# Tuning a minibinder against a nucleoside diphosphate kinase regulator

The target was the nucleoside diphosphate kinase regulator from Betaproteobacteria.

Target sequence: MRSDYIIMGDADFIRLMALNPEPQLRAELEGAVVMATSAVPAGVVTLNSRVRYIDDATGVSREIVIVYPTEADAAAGKVSVLAPVGSALIGLSVGEQIDWTFPDGRRIRLRVEDVLTDA

Starting minibinder, 86 residues: SREEQARRLVEFARELVRRLDEEGPKAAIEYMKEQVPRLPPEQAELRSKLEPIVRILEEDYGKPGKEAFVRELLRAVARLLERLAQ

Structure prediction before any mutation:
Amino acid sequence: MRSDYIIMGDADFIRLMALNPEPQLRAELEGAVVMATSAVPAGVVTLNSRVRYIDDATGVSREIVIVYPTEADAAAGKVSVLAPVGSALIGLSVGEQIDWTFPDGRRIRLRVEDVLTDA
Amino acid sequence: SREEQARRLVEFARELVRRLDEEGPKAAIEYMKEQVPRLPPEQAELRSKLEPIVRILEEDYGKPGKEAFVRELLRAVARLLERLAQ
């Protein structure tokens, strides 16, 4: 089950809007609930979050860190927030899922299993 | 100086919010359009981040269904400016 909106800290909101994101991510950001960065709940996917998610079509569970584009590093599991999976997951809460459509028309459905904070 | 730059950012943030709350988003956007190009060289990175934001605000201001987004974006800018001033 998914809320009608994503949750975003104000610093990340500005950073992402400044990247001129693709229309689908832009629409998610336009509907976001924006709050002070310190107020964002722990279970929300944010920049630099370690996220475990499931692809519903395959049942495969994966773990990635969603990062700003210049920090992407596939070998380290760091996925750009502008890449399809990063864009689909940003701002979701644990237990939420989303349908994401790629520019080529392919769709995926992802579910957030866990957001792992390294404290 | 560092203290003067911080004071300017606080003034920018406070005036942005004051205009938004008391005069509406158009007044806040016009203020931002005046201030962003005048940011000093030490704040060139901030200027480069805010320039696309100004364009977004100008494009979406007045469009049906965009009023909350425009206001939230302006408030997010003000909060960022105050955070940078610390």

Every structure and every verdict on binding here came from computation, with no experimental measurement behind it.

## The charged contacts of helices 3 and 4

The first variant, D60H/K66H, ranked worse than the starting design, which served as the baseline. Binder D60 on helix 3 had formed a salt bridge with target R26, and binder K66 on helix 4 had paired with target E30, though each also sat near a like charge. Histidine is mostly uncharged at neutral pH and would be a weak partner in either pair. The variant had no reliable binding pose, however, so its contacts could not explain the drop.

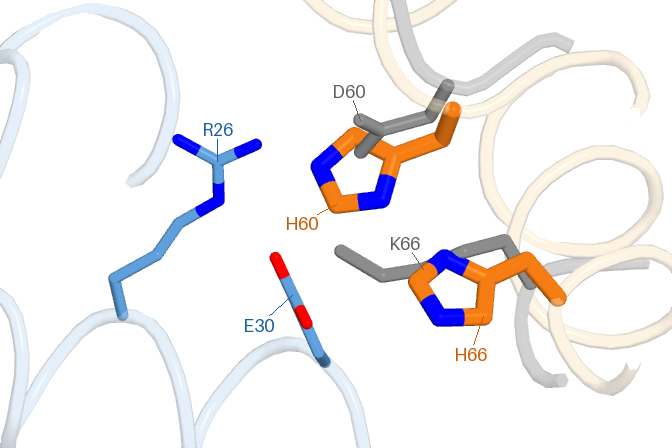
D60H/K66H laid onto the baseline pose near target R26 and E30, with old side chains in gray, new ones in orange and target residues in blue. Throughout, dashed lines are the polar contacts of just the one model drawn; the text follows the consensus of the predictions, so the two can differ.

Predicted affinity also fell with D60P/R79A. Binder R79 on helix 4 had rested against target D10 and formed a salt bridge with it, which alanine cannot do. Proline, meanwhile, lacks the backbone NH that a helix uses for hydrogen bonding and may have distorted helix 3. With the pose uncertain, either mutation could have been responsible.

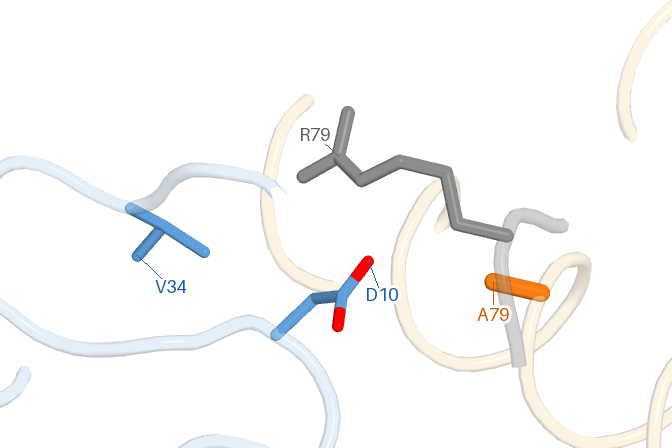
The R79A mutation beside target D10 and V34.

## The nonpolar patch at target F13, I14 and M17

D60S/F69R was predicted to bind more weakly than the baseline. The ring of binder F69 on helix 4 had lain against target F13, M17 and E30. Arginine might in principle pair with E30, but it would also bring a charge next to nonpolar side chains. That was a plausible cost, although serine changed position 60 at the same time and no dependable pose emerged.

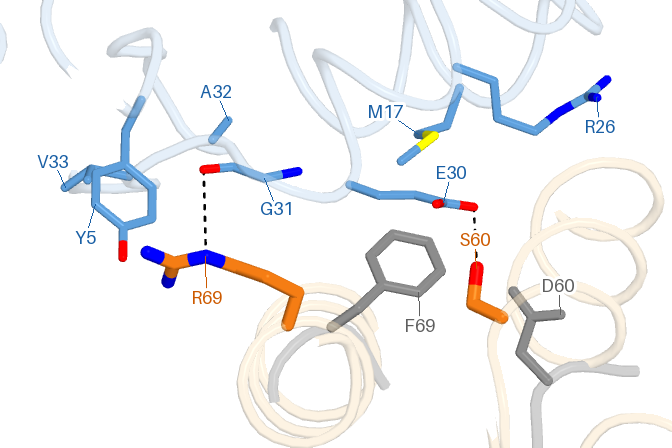
D60S/F69R with target residues including M17, R26 and E30.

I56Q/F69W ranked worse as well. Binder I56 on helix 3 had shared target M17 with F69. Glutamine made one side of that contact polar, while tryptophan asked for more room on the other. Either could have spoiled the fit around the methionine, but the variant's placement was too uncertain to tell.

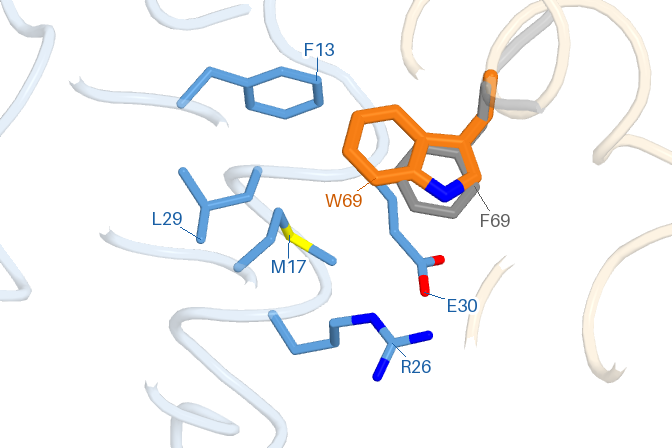
F69W laid onto the baseline pose among target F13, M17, R26, L29 and E30.

The subtler pair I56V/A76S was expected to reduce affinity, and it too lacked a trustworthy pose. Valine shortened the side chain facing target M17 by one carbon. Binder A76 on helix 4 had nestled against target F13 and I14, where a serine hydroxyl might have been buried without a hydrogen-bonding partner.

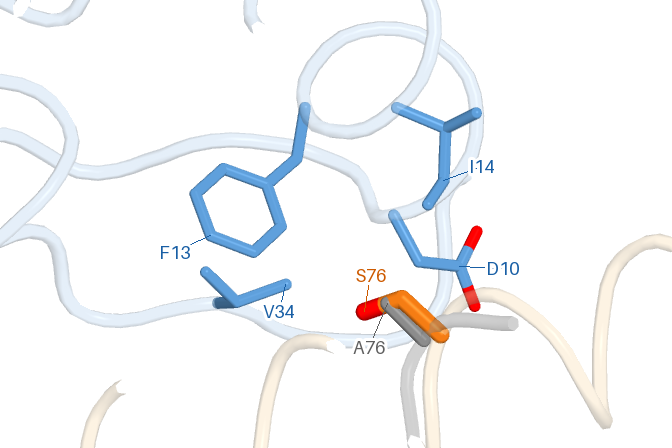
A76S with target D10, F13, I14 and V34.

With Q35M/F69R, predicted affinity fell again, leaving the starting design as the baseline. Binder Q35 on helix 2 had made no consistent contact with the target, so suspicion fell mainly on the loss of the F69 ring from target F13 and M17. Both variants containing F69R failed to settle into a clear pose, though neither tested it alone.

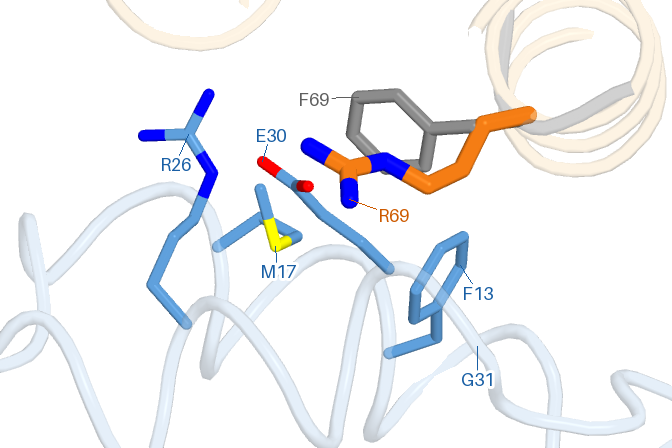
F69R laid onto the baseline pose near target F13, M17, R26 and E30.

## Around target R15 and the V34 strand

K49E/E72Q ranked far better and became the new baseline. Binder K49 on helix 3 had held its positive charge close to target R15. Glutamate removed that repulsion and settled against target I14. On helix 4, E72 had only grazed target F13 and V34, whereas Q72 packed against V34 and hydrogen-bonded to the backbone of target A32 and V34. Binder V77 also came into contact with target I14.

Glutamine is nearly the same shape as glutamate, but its amide can donate hydrogen bonds as well as accept them, which suits exposed backbone. Both mutations therefore made chemical sense, and their shares of the gain could not be separated.

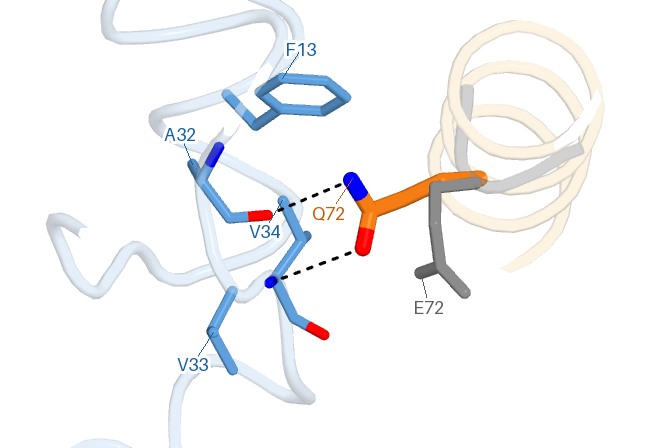
E72Q alongside target F13, A32, V33 and V34.

## The middle of helix 4

E49D/L73F was predicted to bind far more weakly than this new baseline. Aspartate kept the negative charge at binder position 49 but had less reach, losing target I14 and only brushing target A18. Binder L73 had contacted target F13, and phenylalanine extended that to I14 and M17. The larger ring may have crowded the patch, or the shorter acid may have been costly. Either way, touching more of the target did not guarantee a better rank.

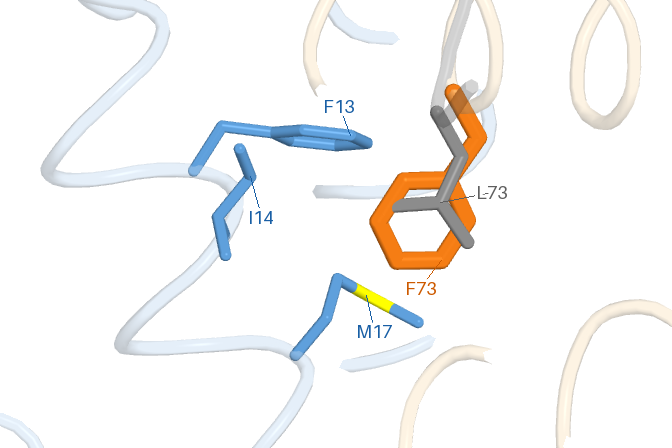
L73F facing target F13, I14 and M17.

Predicted affinity fell sharply for D60T/L73Q, and no reliable pose was found. Glutamine put a polar amide where binder L73 had met the ring of target F13. Threonine removed the charge that had paired with target R26, and its branched side chain is a modest helix former. Taken with the previous variant, this suggested that position 73 favored a medium-sized nonpolar residue.

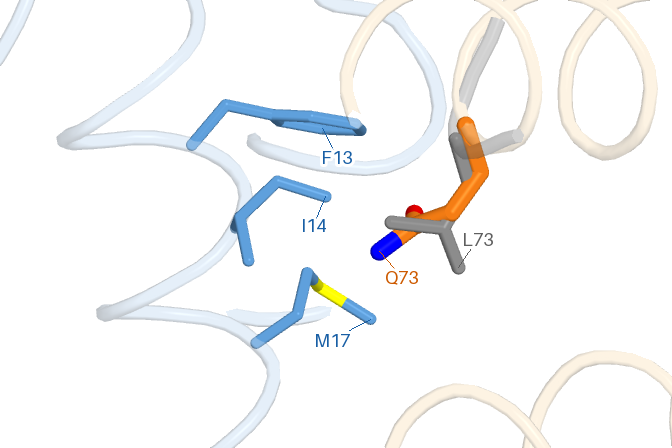
L73Q with target F13, I14 and M17.

F69D/Q72L also ranked far worse, and the binder adopted a different pose. D69 made no lasting target contact, while L72 lay against target A18 and N20, away from the strand that Q72 had held. Aspartate would have brought a negative charge near target E30 in place of a ring, and a leucine side chain cannot form hydrogen bonds. Together they probably removed much of the support for the original arrangement.

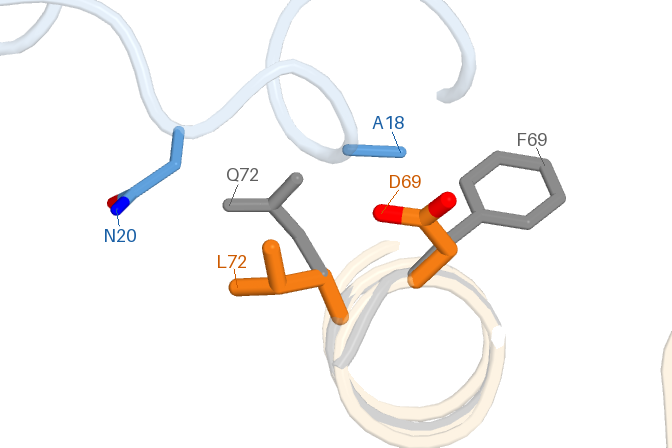
F69D/Q72L near target A18 and N20, with the baseline binder laid onto the variant's pose.

## Helix 3 opposite target M17 and R26

I56V/D60N left predicted affinity about the same and was not carried forward. Binder V56 still reached target M17. N60 gave up the salt bridge with target R26, but also shed the like charge near target E30, and now only skimmed both. Those effects may have roughly cancelled. Elsewhere, binder V77 lost touch with target I14.

The D60 salt bridge thus looked dispensable in this setting. The tolerance for valine also pointed toward A76S as the trouble in I56V/A76S, although that variant had a different baseline.

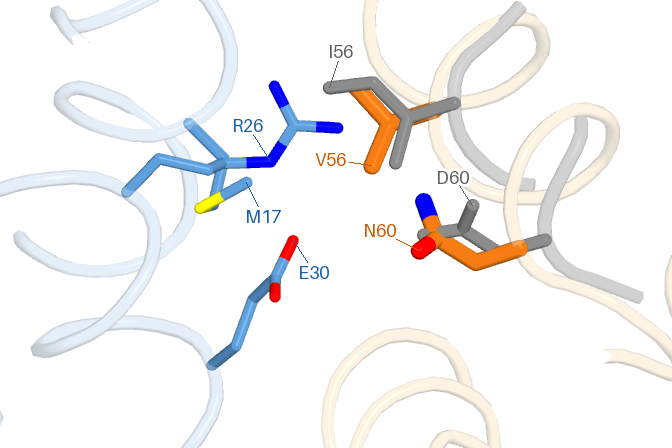
I56V/D60N opposite target M17, R26 and E30.

## Helix 4 from target D10 to the V34 strand

R79M/L80Y was predicted to bind more tightly, and both mutations joined the baseline. Binder M79 lost arginine's salt bridge with target D10 but stayed against that residue and also reached target M35. Where L80 had touched only target I14, Y80 covered A11 as well and made a backbone hydrogen bond with D10.

Some contacts slipped elsewhere, as binder E49 left target I14 and binder F69 left target F13. Broader packing at this end of helix 4 apparently outweighed those losses.

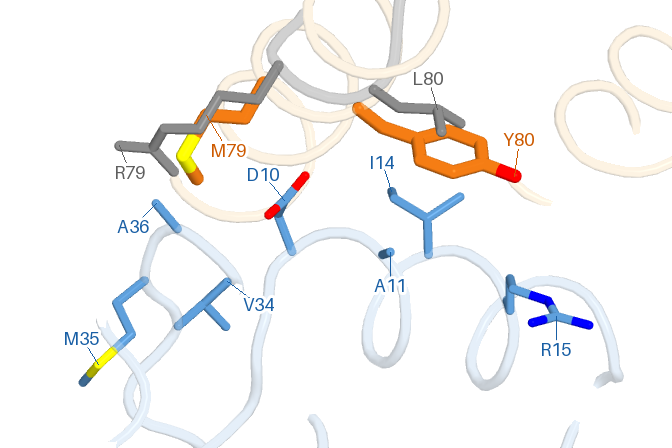
R79M/L80Y among target residues including D10, A11, I14 and M35.

F69Y/Y80L was expected to reduce affinity greatly. Binder Y69 kept the contacts with target M17 and E30 and added a hydrogen bond to target R26. Returning to leucine at position 80 preserved the contact with target I14 but gave up A11 and the hydrogen bond with D10. That fitted a useful role for Y80, though the new hydroxyl at position 69 may have carried its own cost.

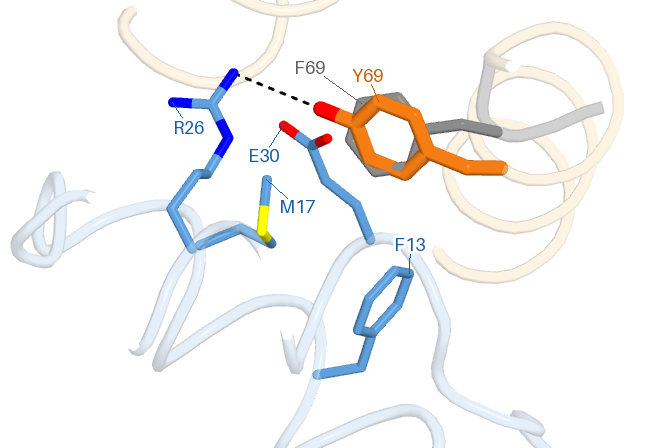
F69Y beside target F13, M17, R26 and E30.

I56S/Q72E ranked far worse and shifted the binder into another pose. Binder I56 had rested on target M17, whereas S56 hydrogen-bonded to target R15. Q72 had bonded to the backbone of target A32 and leaned on V34, whereas E72 ended up against target A18. Serine offers little nonpolar surface, and charged glutamate cannot donate a hydrogen bond to a backbone carbonyl. As with F69D/Q72L, losing both Q72 and a partner for target M17 seemed to unseat the binder.

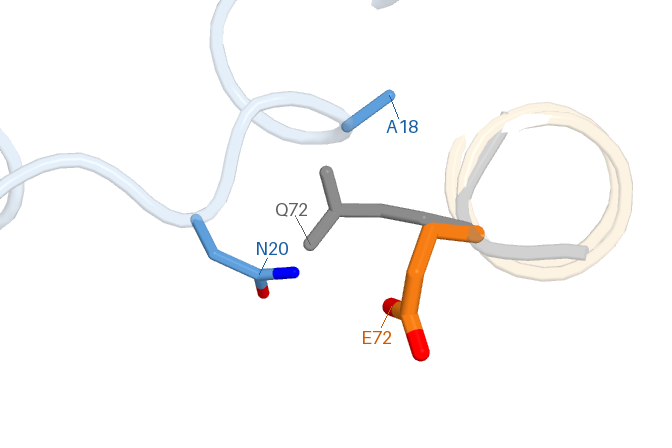
Q72E near target A18 and N20, with the baseline binder laid onto the variant's pose.

## The rim near target E30, I14 and T37

Predicted affinity fell steeply with K66Y/V77A. Binder K66 had formed a salt bridge with target E30, and V77 had touched target I14. The variant removed the charge from the first site and trimmed the second. Its pose was too uncertain to show why the combination fared so badly.

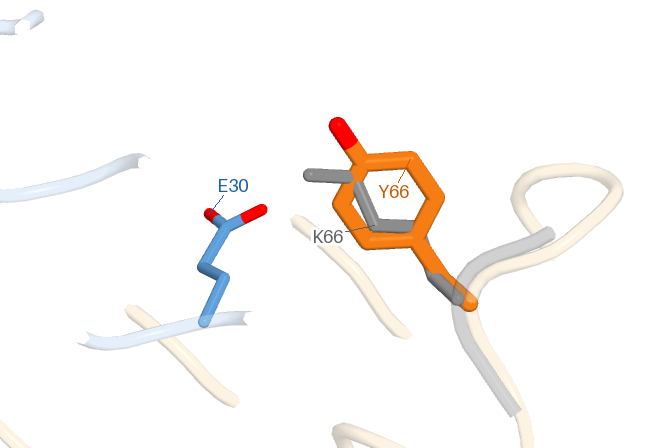
K66Y laid onto the baseline pose next to target E30.

V77A/R83E ranked better and became the baseline. Binder A77 made only glancing contact with target I14, but I53 on helix 3 now packed against that residue. Binder R83 had formed a salt bridge with target D10 and rested on target T37. E83 hydrogen-bonded to T37 instead, while placing a like charge near D10.

Charge pairing alone would have argued against this variant. The new hydrogen bond or the repacking around target I14 may have compensated. The result also showed that V77A was not harmful in every combination.

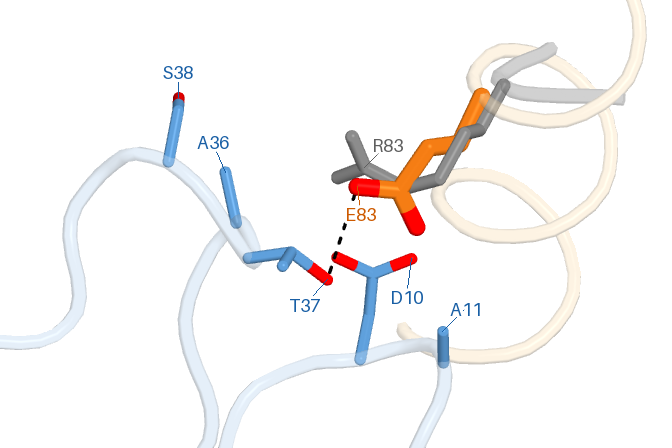
R83E with target D10, A11, A36, T37 and S38.

L50Y/K66Y ranked about level with the baseline and was not kept. On helix 3, binder L50 had scarcely reached target I14, and Y50 made fuller contact. Y66 replaced the salt bridge to target E30 with a hydrogen bond and packing against the same residue, perhaps an even trade. Because this variant contained both Y66 and A77, their earlier poor showing seemed to depend on the surrounding sequence.

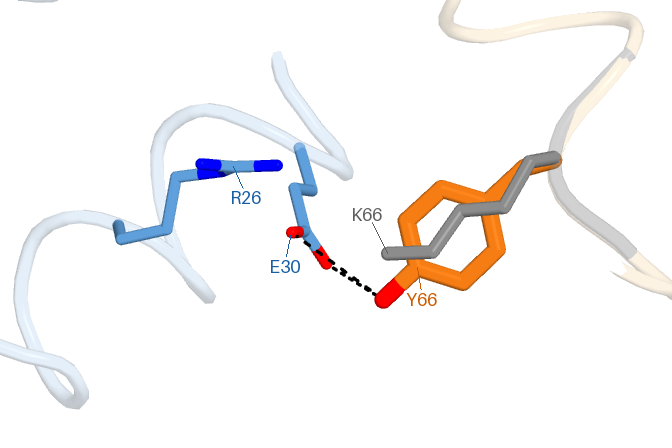
K66Y beside target R26 and E30.

## The whole interface

The best design overall carried K49E/E72Q/V77A/R79M/L80Y/R83E. It ranked far better than the start, and its interface was predicted with confidence.

Final sequence: SREEQARRLVEFARELVRRLDEEGPKAAIEYMKEQVPRLPPEQAELRSELEPIVRILEEDYGKPGKEAFVRQLLRAAAMYLEELAQ

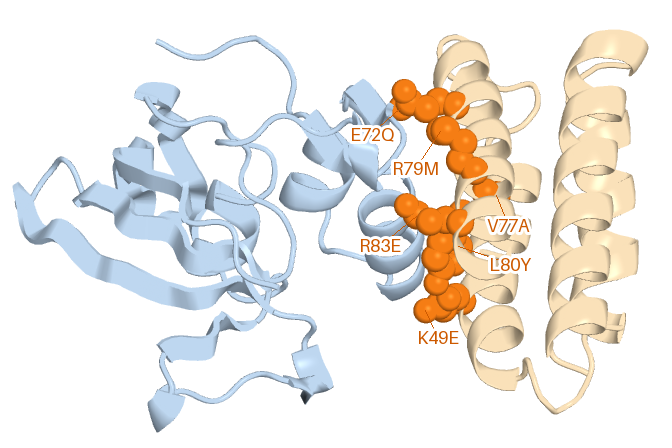
The final complex, with the target in pale blue, the binder in pale orange and side chains that differ from the start as orange spheres.

## What this target wants from a binder

The predictions favored a closely fitted nonpolar face over target F13, I14, M17 and A18. Binder P52, I53 and I56 supplied it from helix 3, and F69, L73 and A76 from helix 4. The preferred side chains were phenylalanine at 69, leucine at 73, alanine at 76, and isoleucine or possibly valine at 56. Variants with more polar or bulkier residues at these positions all ranked worse, though each also carried a second mutation.

Around that face, the best-ranked designs had glutamine at binder position 72 to hydrogen-bond with the backbone of target A32. They had glutamate rather than lysine at 49, which formed a salt bridge with target R15 in the final model. Methionine at 79 and tyrosine at 80 extended the packing across target D10, A11, I14 and M35. A small residue at 77 was favored together with a glutamate at 83 that hydrogen-bonded to target T37.

Salt bridges were more negotiable, since those from binder positions 60, 66, 79 and 83 were each lost in a variant that ranked as well or better. The predictions argued mainly for avoiding polarity or extra bulk in the central patch, a positive charge beside target R15, and a side chain at binder position 72 that cannot donate a hydrogen bond.